A binder for this site had to cover a helical surface crowded with arginine and lysine, whose long side chains carry a positive charge at the tip of a greasy stem. Acidic groups and a few hydrocarbon side chains lay among them, so the problem was to pair charges and bury nonpolar surface in the same small area. The target was a DUF962 domain-containing protein from the Cyanobacteriota/Melainabacteria group, and the binder was a 121-residue nanobody.

Target sequence: MDSIASEETQVSARDNLVQHLRYYKSKHRSRGCKITHMIGIPMIVLAWLSLPFSRKAFFQLHTGGWILQFIGHFVFEHNKPVILEVRDPKTVVSALIFVCEEWRRLLNGEDL

Starting nanobody: QVQLVESGGGLVQPGGSLRLSCAASGIDLEYYDAGWYRQAPGKQRELVARSREDGYIKYADSVKGRFTISRDNDKSTVYLQMNSLKPEDTAVYYCNILDTTLGLTGDTESWGQGTQVTVSS

Folding the sequences together gives this model.
Amino acid sequence: MDSIASEETQVSARDNLVQHLRYYKSKHRSRGCKITHMIGIPMIVLAWLSLPFSRKAFFQLHTGGWILQFIGHFVFEHNKPVILEVRDPKTVVSALIFVCEEWRRLLNGEDL
Amino acid sequence: QVQLVESGGGLVQPGGSLRLSCAASGIDLEYYDAGWYRQAPGKQRELVARSREDGYIKYADSVKGRFTISRDNDKSTVYLQMNSLKPEDTAVYYCNILDTTLGLTGDTESWGQGTQVTVSS
Repeated sequence: MDSIASEETQVSARDNLVQHLRYYKSKHRSRGCKITHMIGIPMIVLAWLSLPFSRKAFFQLHTGGWILQFIGHFVFEHNKPVILEVRDPKTVVSALIFVCEEWRRLLNGEDL
Repeated sequence: QVQLVESGGGLVQPGGSLRLSCAASGIDLEYYDAGWYRQAPGKQRELVARSREDGYIKYADSVKGRFTISRDNDKSTVYLQMNSLKPEDTAVYYCNILDTTLGLTGDTESWGQGTQVTVSS
């Protein structure tokens, strides 16, 4: 019986997020897909912030934001949106990190 | 742990060519930004070329059209093809590997030991 260093190496929540984020980024490499998500995801965030004040604003922003993301995938990236391929709550966190980083790159004068 | 080994430097006449290689062991290069920097004596280290993990490539203005960065992710190797070399290209060239996955302050960076490139008659 071996009690050697075969101890289970638990993957931290950070490592799981890093792996998912790398997958997410790999599906959003084209400039058009990045731009549509950089606009569409904030629209969805604003939709949820608008919900207590206006259901009309919620539905308009939410629908528009999703349409932009689908345009990014089908027109520019030529793939399927990650949410349709993988049902993982880490996709929401990955999307937020991705958009924040792409906005930071753009505002710092870097190319998309 | 990441280990970077540069090679391909040397002495070359003006107008000549060199190809630098940077073997990046211990990582899956597909997920990393890779780049080449150079430092001439008495000067600050400057960017020469950067290949982002998303496919974007940036060159310093002074090397555009003469240098080409490329990568082979299967071999975890980054290349810099340097053509039409000039004496002002003389410097120690450093490989740089950057993980920007988390972004913000979560970036991690690795540097090679450097390889000397000398362009002189």

All structures and effects described here came from computation, and none was measured in an experiment. Residues are numbered sequentially along each chain, with no antibody numbering scheme. Each step was compared with the parent, meaning the best design up to that point.

The first step, G106D in CDR3, left predicted affinity about level. The binder's Gly106 had only grazed the target's Arg14, and the aspartate found no lasting partner. The edit was not kept.

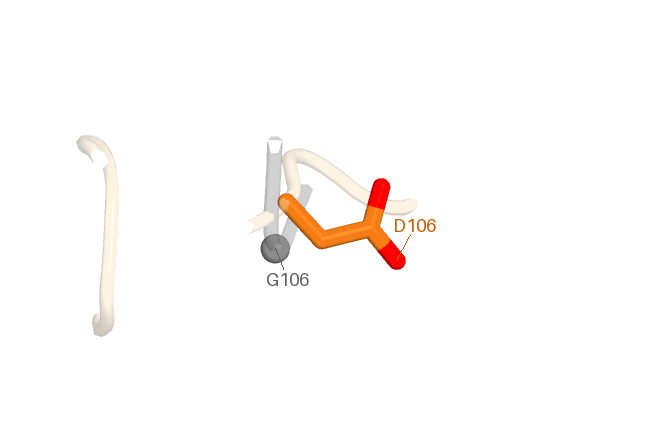
G106D, with no target residue near enough to draw; close-ups show the old side chain in gray, the new one in orange and target residues in blue. In every panel, a dashed line is a polar contact in that particular model; the discussion ignores those that don't recur across predictions.

With D54Y in CDR2 and D99K in CDR3 together, predicted affinity fell steeply. The binder's Asp54 had formed salt bridges with the target's Lys34 and Arg105, and its Asp99 with Arg22. The variant could not be placed reliably. Removing acids and adding a lysine opposite a basic surface was a plausible cause, though neither edit could be blamed alone.

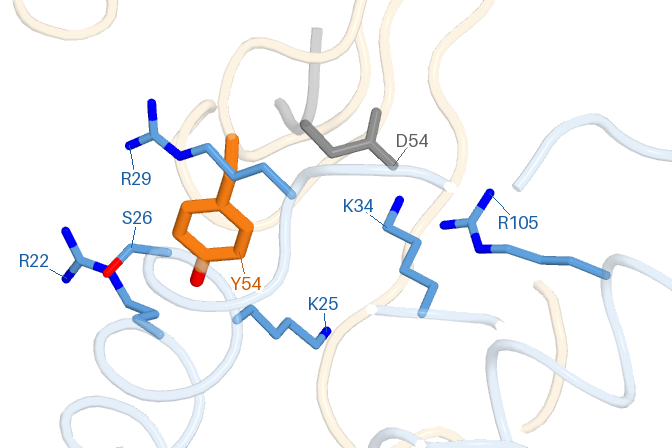
D54Y, shown with target residues including Arg29, Lys34 and Arg105.

L102W in CDR3 made little difference to predicted affinity. The leucine had rested against the target's Arg14 and Val18, whereas the tryptophan, in a shifted pose, lay against Ile97, Cys100 and Glu101 and hydrogen-bonded to that glutamate. Salt bridges to the target's Arg22 and Arg29 disappeared as one to Arg105 formed. Gains and losses apparently cancelled, and the parent stayed.

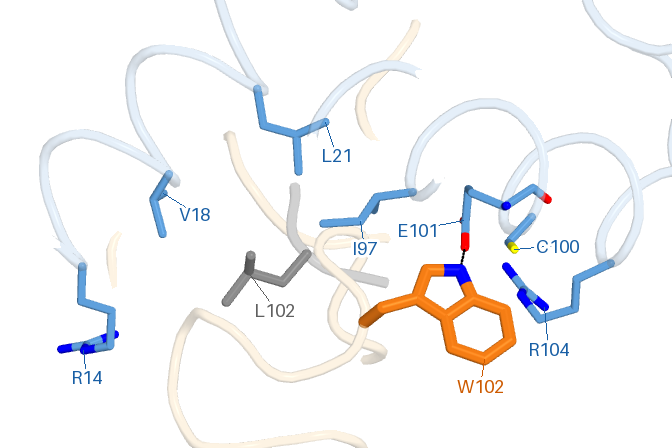
L102W among target residues including Arg14, Val18, Ile97, Cys100 and Glu101.

The next step combined E30D in CDR1 with E53Y in CDR2, and predicted affinity rose. The binder's Glu30 had hardly reached the target's Arg29, but Asp30 made a salt bridge and a backbone hydrogen bond with it. Tyr53 gave up the salt bridge that Glu53 had made to that arginine, lying instead against the target's Lys25 and Arg29 with a backbone hydrogen bond to the latter. The binder's Tyr31 also reached Ser26, although salt bridges to the target's Arg105 and Glu110 were lost. Arg29 thus had both a charge partner and a ring beside it, which may explain the gain. Both edits were carried forward.

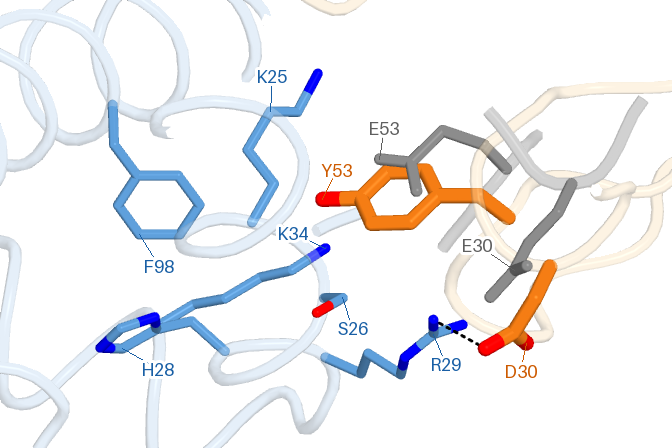
E30D and E53Y with target residues including Lys25, Ser26 and Arg29.

Predicted affinity fell with Y31P in CDR1. The tyrosine had spanned the target's Arg22 and Ser26, while proline touched only Arg22. The binder's neighboring Tyr32 settled against that arginine too, evidently without making up the loss.

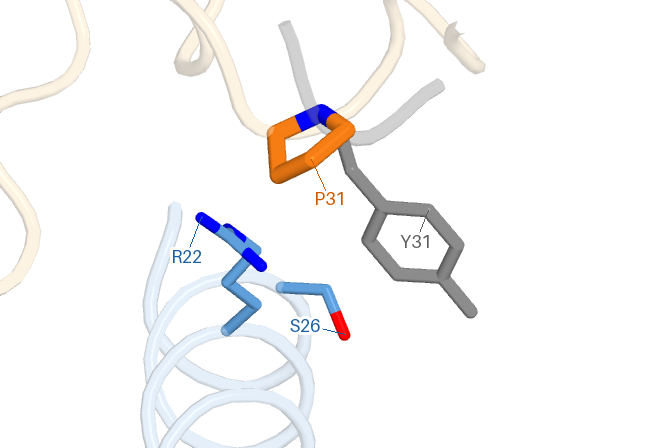
Y31P beside the target's Arg22 and Ser26.

Y31E, at the same position, also brought a fall in predicted affinity. Glutamate touched the target's Arg22 without forming a salt bridge and did not reach Ser26. The binder's Tyr53 also came away from Arg29, and the parent was retained.

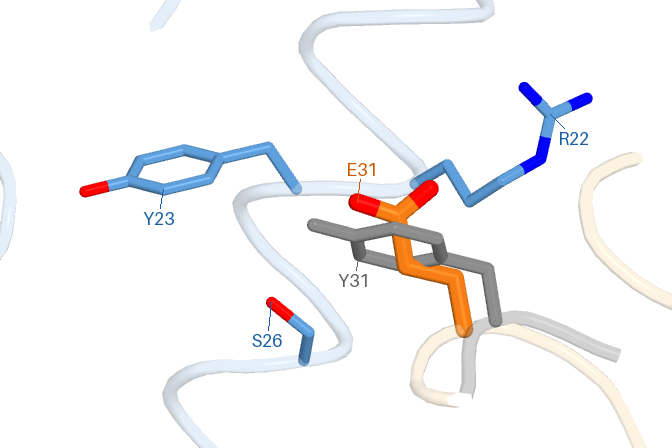
Y31E with the target's Arg22, Tyr23 and Ser26.

One residue along, Y32E lowered predicted affinity. The tyrosine had made only glancing contact with the target's Arg22, and the glutamate formed a salt bridge with it. New bridges also reached the target's Arg104 and Arg105, but the binder's Asp30 bridge and Tyr53 packing at Arg29 were lost. The added ion pairs seemed a poor trade for that arrangement.

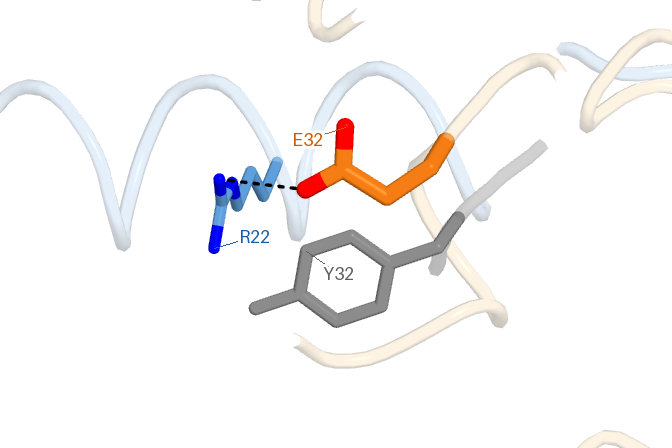
Y32E next to the target's Arg22.

Predicted affinity also fell after D99E, which lengthened a CDR3 acid by one methylene. Glutamate preserved the salt bridge to the target's Arg22 and added packing, but the pose moved. The binder lost its Asp30 bridge and Tyr53 packing at Arg29, along with the contact of Tyr31 with Ser26. The shorter acid probably set a better spacing.

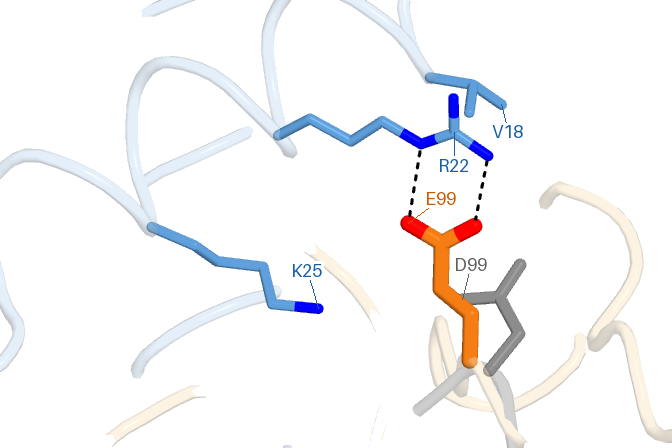
D99E with the target's Val18, Arg22 and Lys25, the old binder overlaid on the new pose.

R52K in CDR2 produced a large fall in predicted affinity. The binder's Arg52 had sat close to the like charges of the target's Lys34 and Arg105 while hydrogen-bonding to the backbone of Asp111. With lysine, no dependable pose emerged. Since the charge was unchanged, the reach and hydrogen-bonding geometry of the guanidinium group were the likelier requirement.

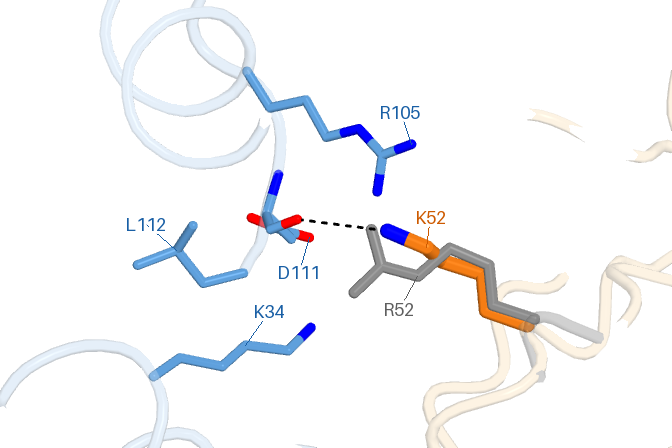
R52K with the target's Lys34, Arg105, Asp111 and Leu112.

After G103N in CDR3, predicted affinity was lower. Glycine had just brushed the target's Glu101. Asparagine held no stable contact, and the backbone hydrogen bond from the binder's Leu104 to Glu101 disappeared, suggesting a disturbed loop.

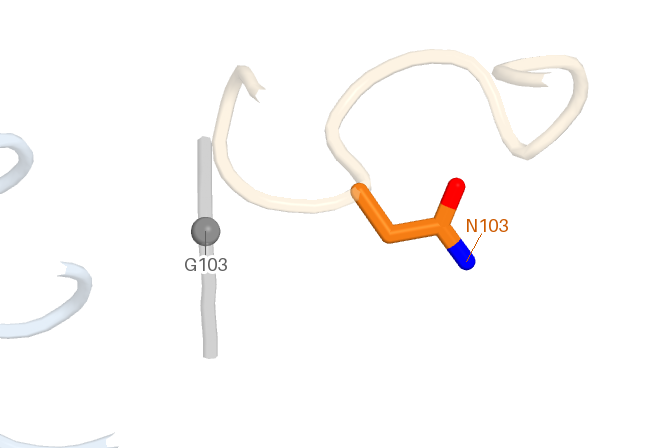
G103N, with the old binder overlaid on the new pose and no target residue near enough to draw.

Y32F raised predicted affinity. Without the hydroxyl, the CDR1 ring went from skimming the target's Arg22 to resting against it, although the binder's Thr100 lost a hydrogen bond to Lys25. Given the earlier result with glutamate, this position appeared to suit a nonpolar face against the arginine. This design became the parent.

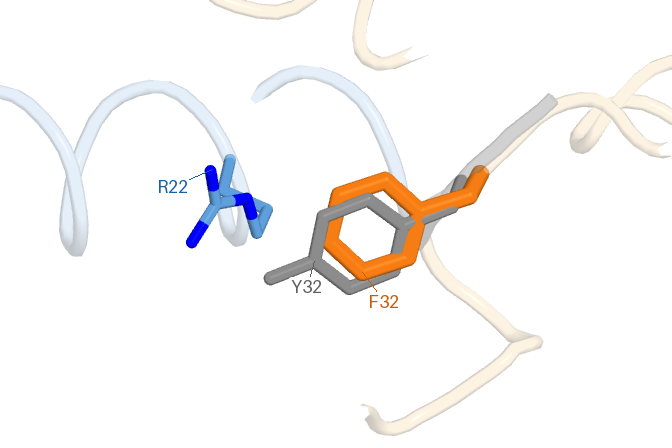
Y32F next to the target's Arg22.

Predicted affinity fell when G103M was made. In the new parent, Gly103 formed a backbone hydrogen bond with the target's Glu101, which methionine kept while reaching Ile97. However, the binder's Thr101 lost its hydrogen bond and packing at Arg22, and Leu102 left Val18. The long side chain probably pulled the loop out of place.

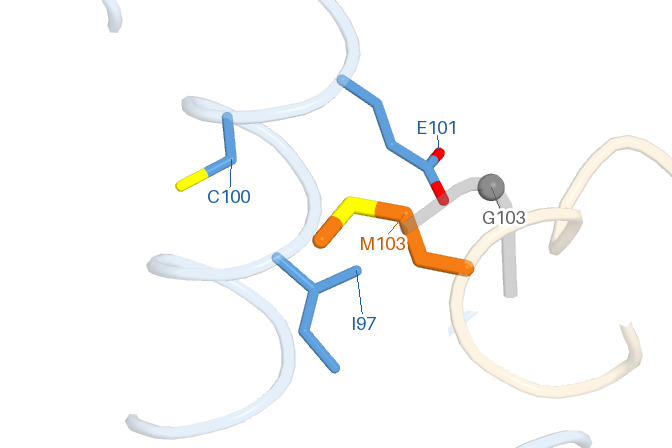
G103M with the target's Ile97, Cys100 and Glu101, the old binder overlaid on the new pose.

With G103I, predicted affinity fell sharply. Isoleucine pressed against the target's Cys100 and Glu101 but lacked glycine's backbone hydrogen bond, and the binder's Thr101 again lost its hydrogen bond to Arg22. A bulky branch so near the backbone may have been hard to accommodate.

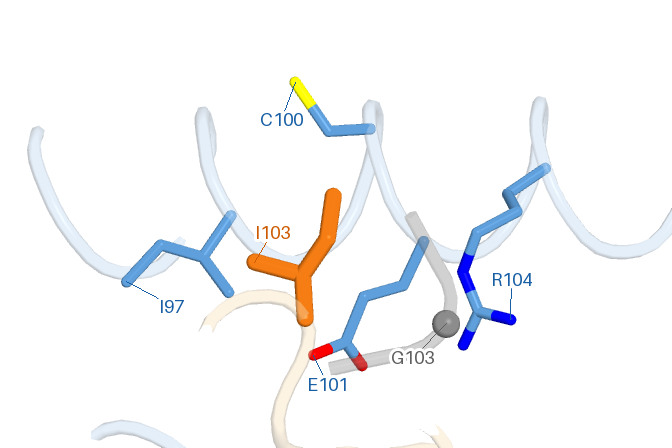
G103I with the target's Ile97, Cys100, Glu101 and Arg104, the old binder overlaid on the new pose.

Y53E, which restored the original CDR2 residue, caused a large fall in predicted affinity. Glutamate kept the backbone hydrogen bond to the target's Arg29 and made a salt bridge there, but the ring's packing against Lys25 and Arg29 vanished, as did the contact of the binder's Tyr31 with Ser26. Because Asp30 stayed in place, this step showed that the tyrosine mattered in its own right.

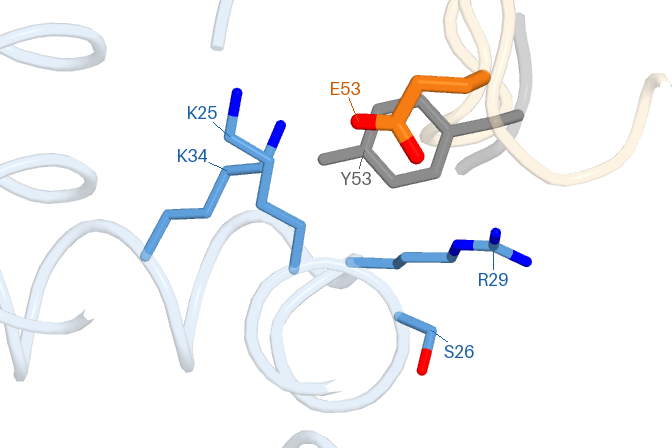
Y53E with the target's Lys25, Ser26, Arg29 and Lys34.

Predicted affinity rose with G103S. Serine retained glycine's backbone hydrogen bond to the target's Glu101, nestled against that residue, and added side-chain and backbone hydrogen bonds to Arg104. The binder's Leu102 moved from Val18 to the target's Leu21 and Ile97. Serine seemed small enough to fit where asparagine, methionine and isoleucine had not, while still offering a polar group. The edit was carried forward.

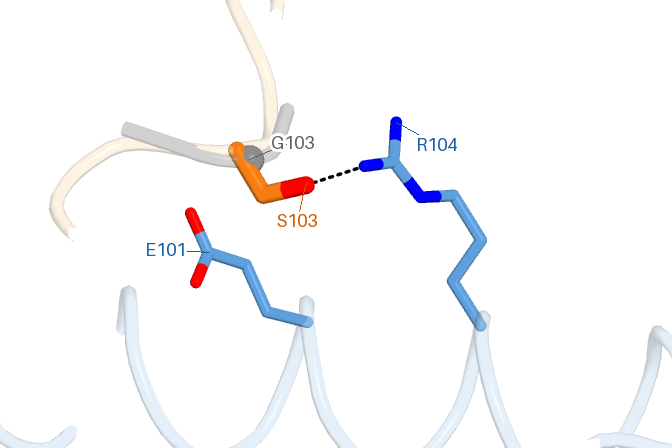
G103S with the target's Glu101 and Arg104.

D54P in CDR2 sent predicted affinity far down. The aspartate had lain against the target's Arg29 and Lys34 and formed a salt bridge with the lysine, whereas the proline variant had no trustworthy pose. Either the missing charge or the constrained backbone could have been responsible.

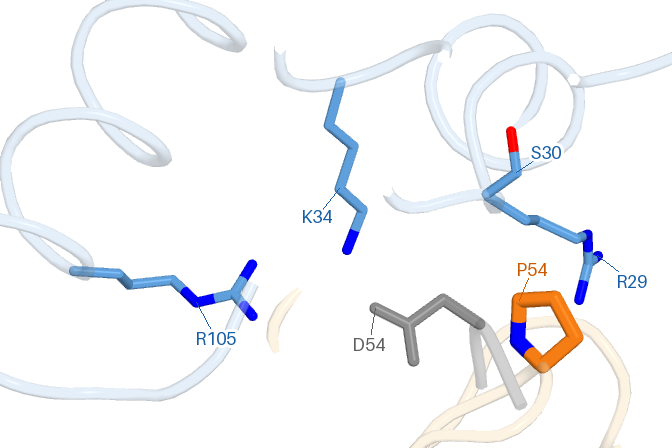
D54P with the target's Arg29, Ser30, Lys34 and Arg105, the variant overlaid on the earlier design's pose.

Y31E was then made on the current parent, and predicted affinity fell heavily. As before, glutamate touched the target's Arg22 but missed Ser26. CDR3 loosened too, with the binder's Thr101 losing its backbone hydrogen bond to Lys25, and Ser103 losing its packing at Glu101 and its backbone bond to Arg104.

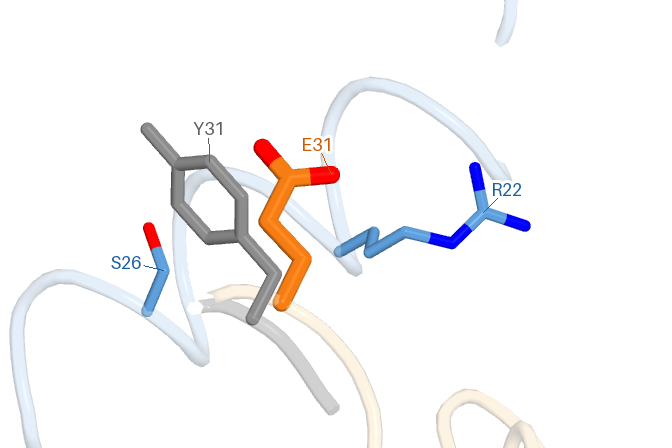
Y31E with the target's Arg22 and Ser26.

A large fall in predicted affinity followed Y31L. Leucine touched the target's Arg22 and Ser26 just as tyrosine had, so its own contacts did not explain the result. In CDR3, the binder's Thr101 again lost its bond to Lys25 and Ser103 its packing at Glu101. Taken with proline and glutamate, this suggested that tyrosine's shape helped seat the surrounding loops.

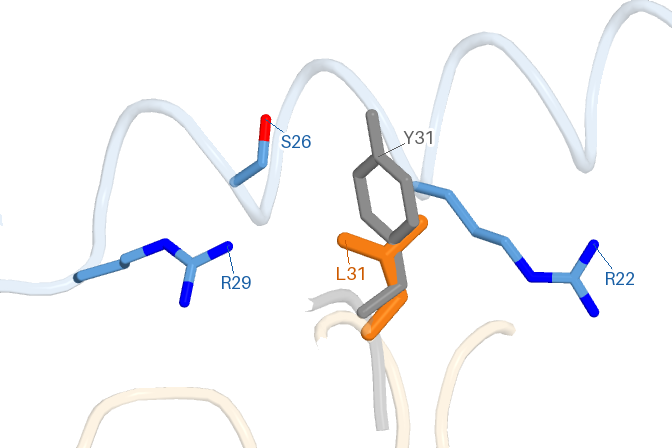
Y31L with the target's Arg22, Ser26 and Arg29.

When R52W and S103D were made together, predicted affinity fell steeply. The binder's Arg52 had hydrogen-bonded to the backbone of the target's Asp111 and Leu112, and its Ser103 to Glu101 and Arg104. The variant could not be positioned with confidence. Losing the guanidinium and putting an acid beside Glu101 were both plausible causes, and the step did not separate them.

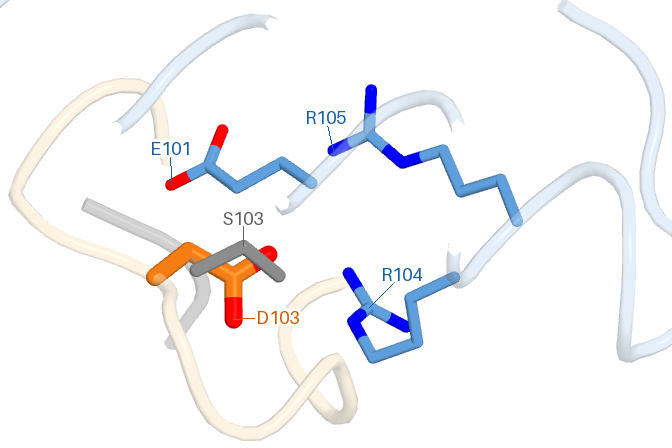
S103D with the target's Glu101, Arg104 and Arg105.

The best design overall carried E30D, Y32F, E53Y and G103S. Its predicted affinity was far above that of the starting nanobody, and its interface was modelled with moderate confidence.

Final nanobody: QVQLVESGGGLVQPGGSLRLSCAASGIDLDYFDAGWYRQAPGKQRELVARSRYDGYIKYADSVKGRFTISRDNDKSTVYLQMNSLKPEDTAVYYCNILDTTLSLTGDTESWGQGTQVTVSS

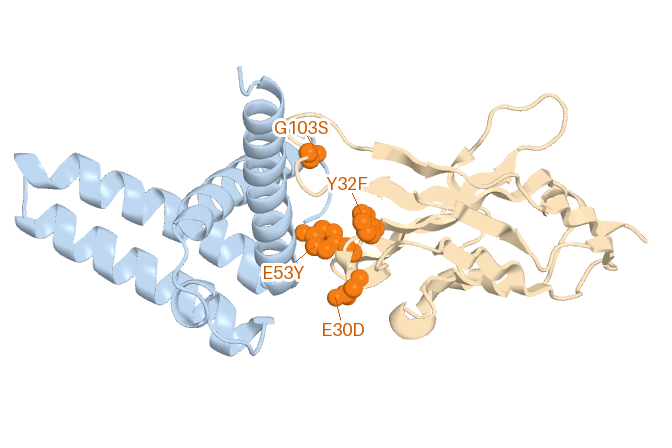
The final complex, with the target in pale blue, the binder in pale orange and the side chains that differ from the start as orange spheres.

Against this target, the predictions favored aromatic rings along the basic stretch from Arg22 to Arg29: tyrosine at binder positions 31 and 53, and phenylalanine at 32. Short acids supplied the charge pairing, with the binder's Asp30 at Arg29, Asp54 at Lys34 and Asp99 at Arg22, although Asp30 was never tested alone. The binder's Arg52 was preferred for holding the backbone of the target's Asp111 and Leu112, despite the positive charges nearby. In CDR3, Thr100 and Thr101 bonded to the target's Lys25, Leu102 covered Leu21 and Ile97, and Leu104 met Glu101. Position 103 was best filled by a small, polar serine facing the target's Glu101 and Arg104.

The predictions argued against swapping those rings for glutamate, even when a salt bridge resulted, and against proline at 31 or 54, leucine at 31, lysine at 52, a longer acid at 99 and anything bulkier than serine at 103.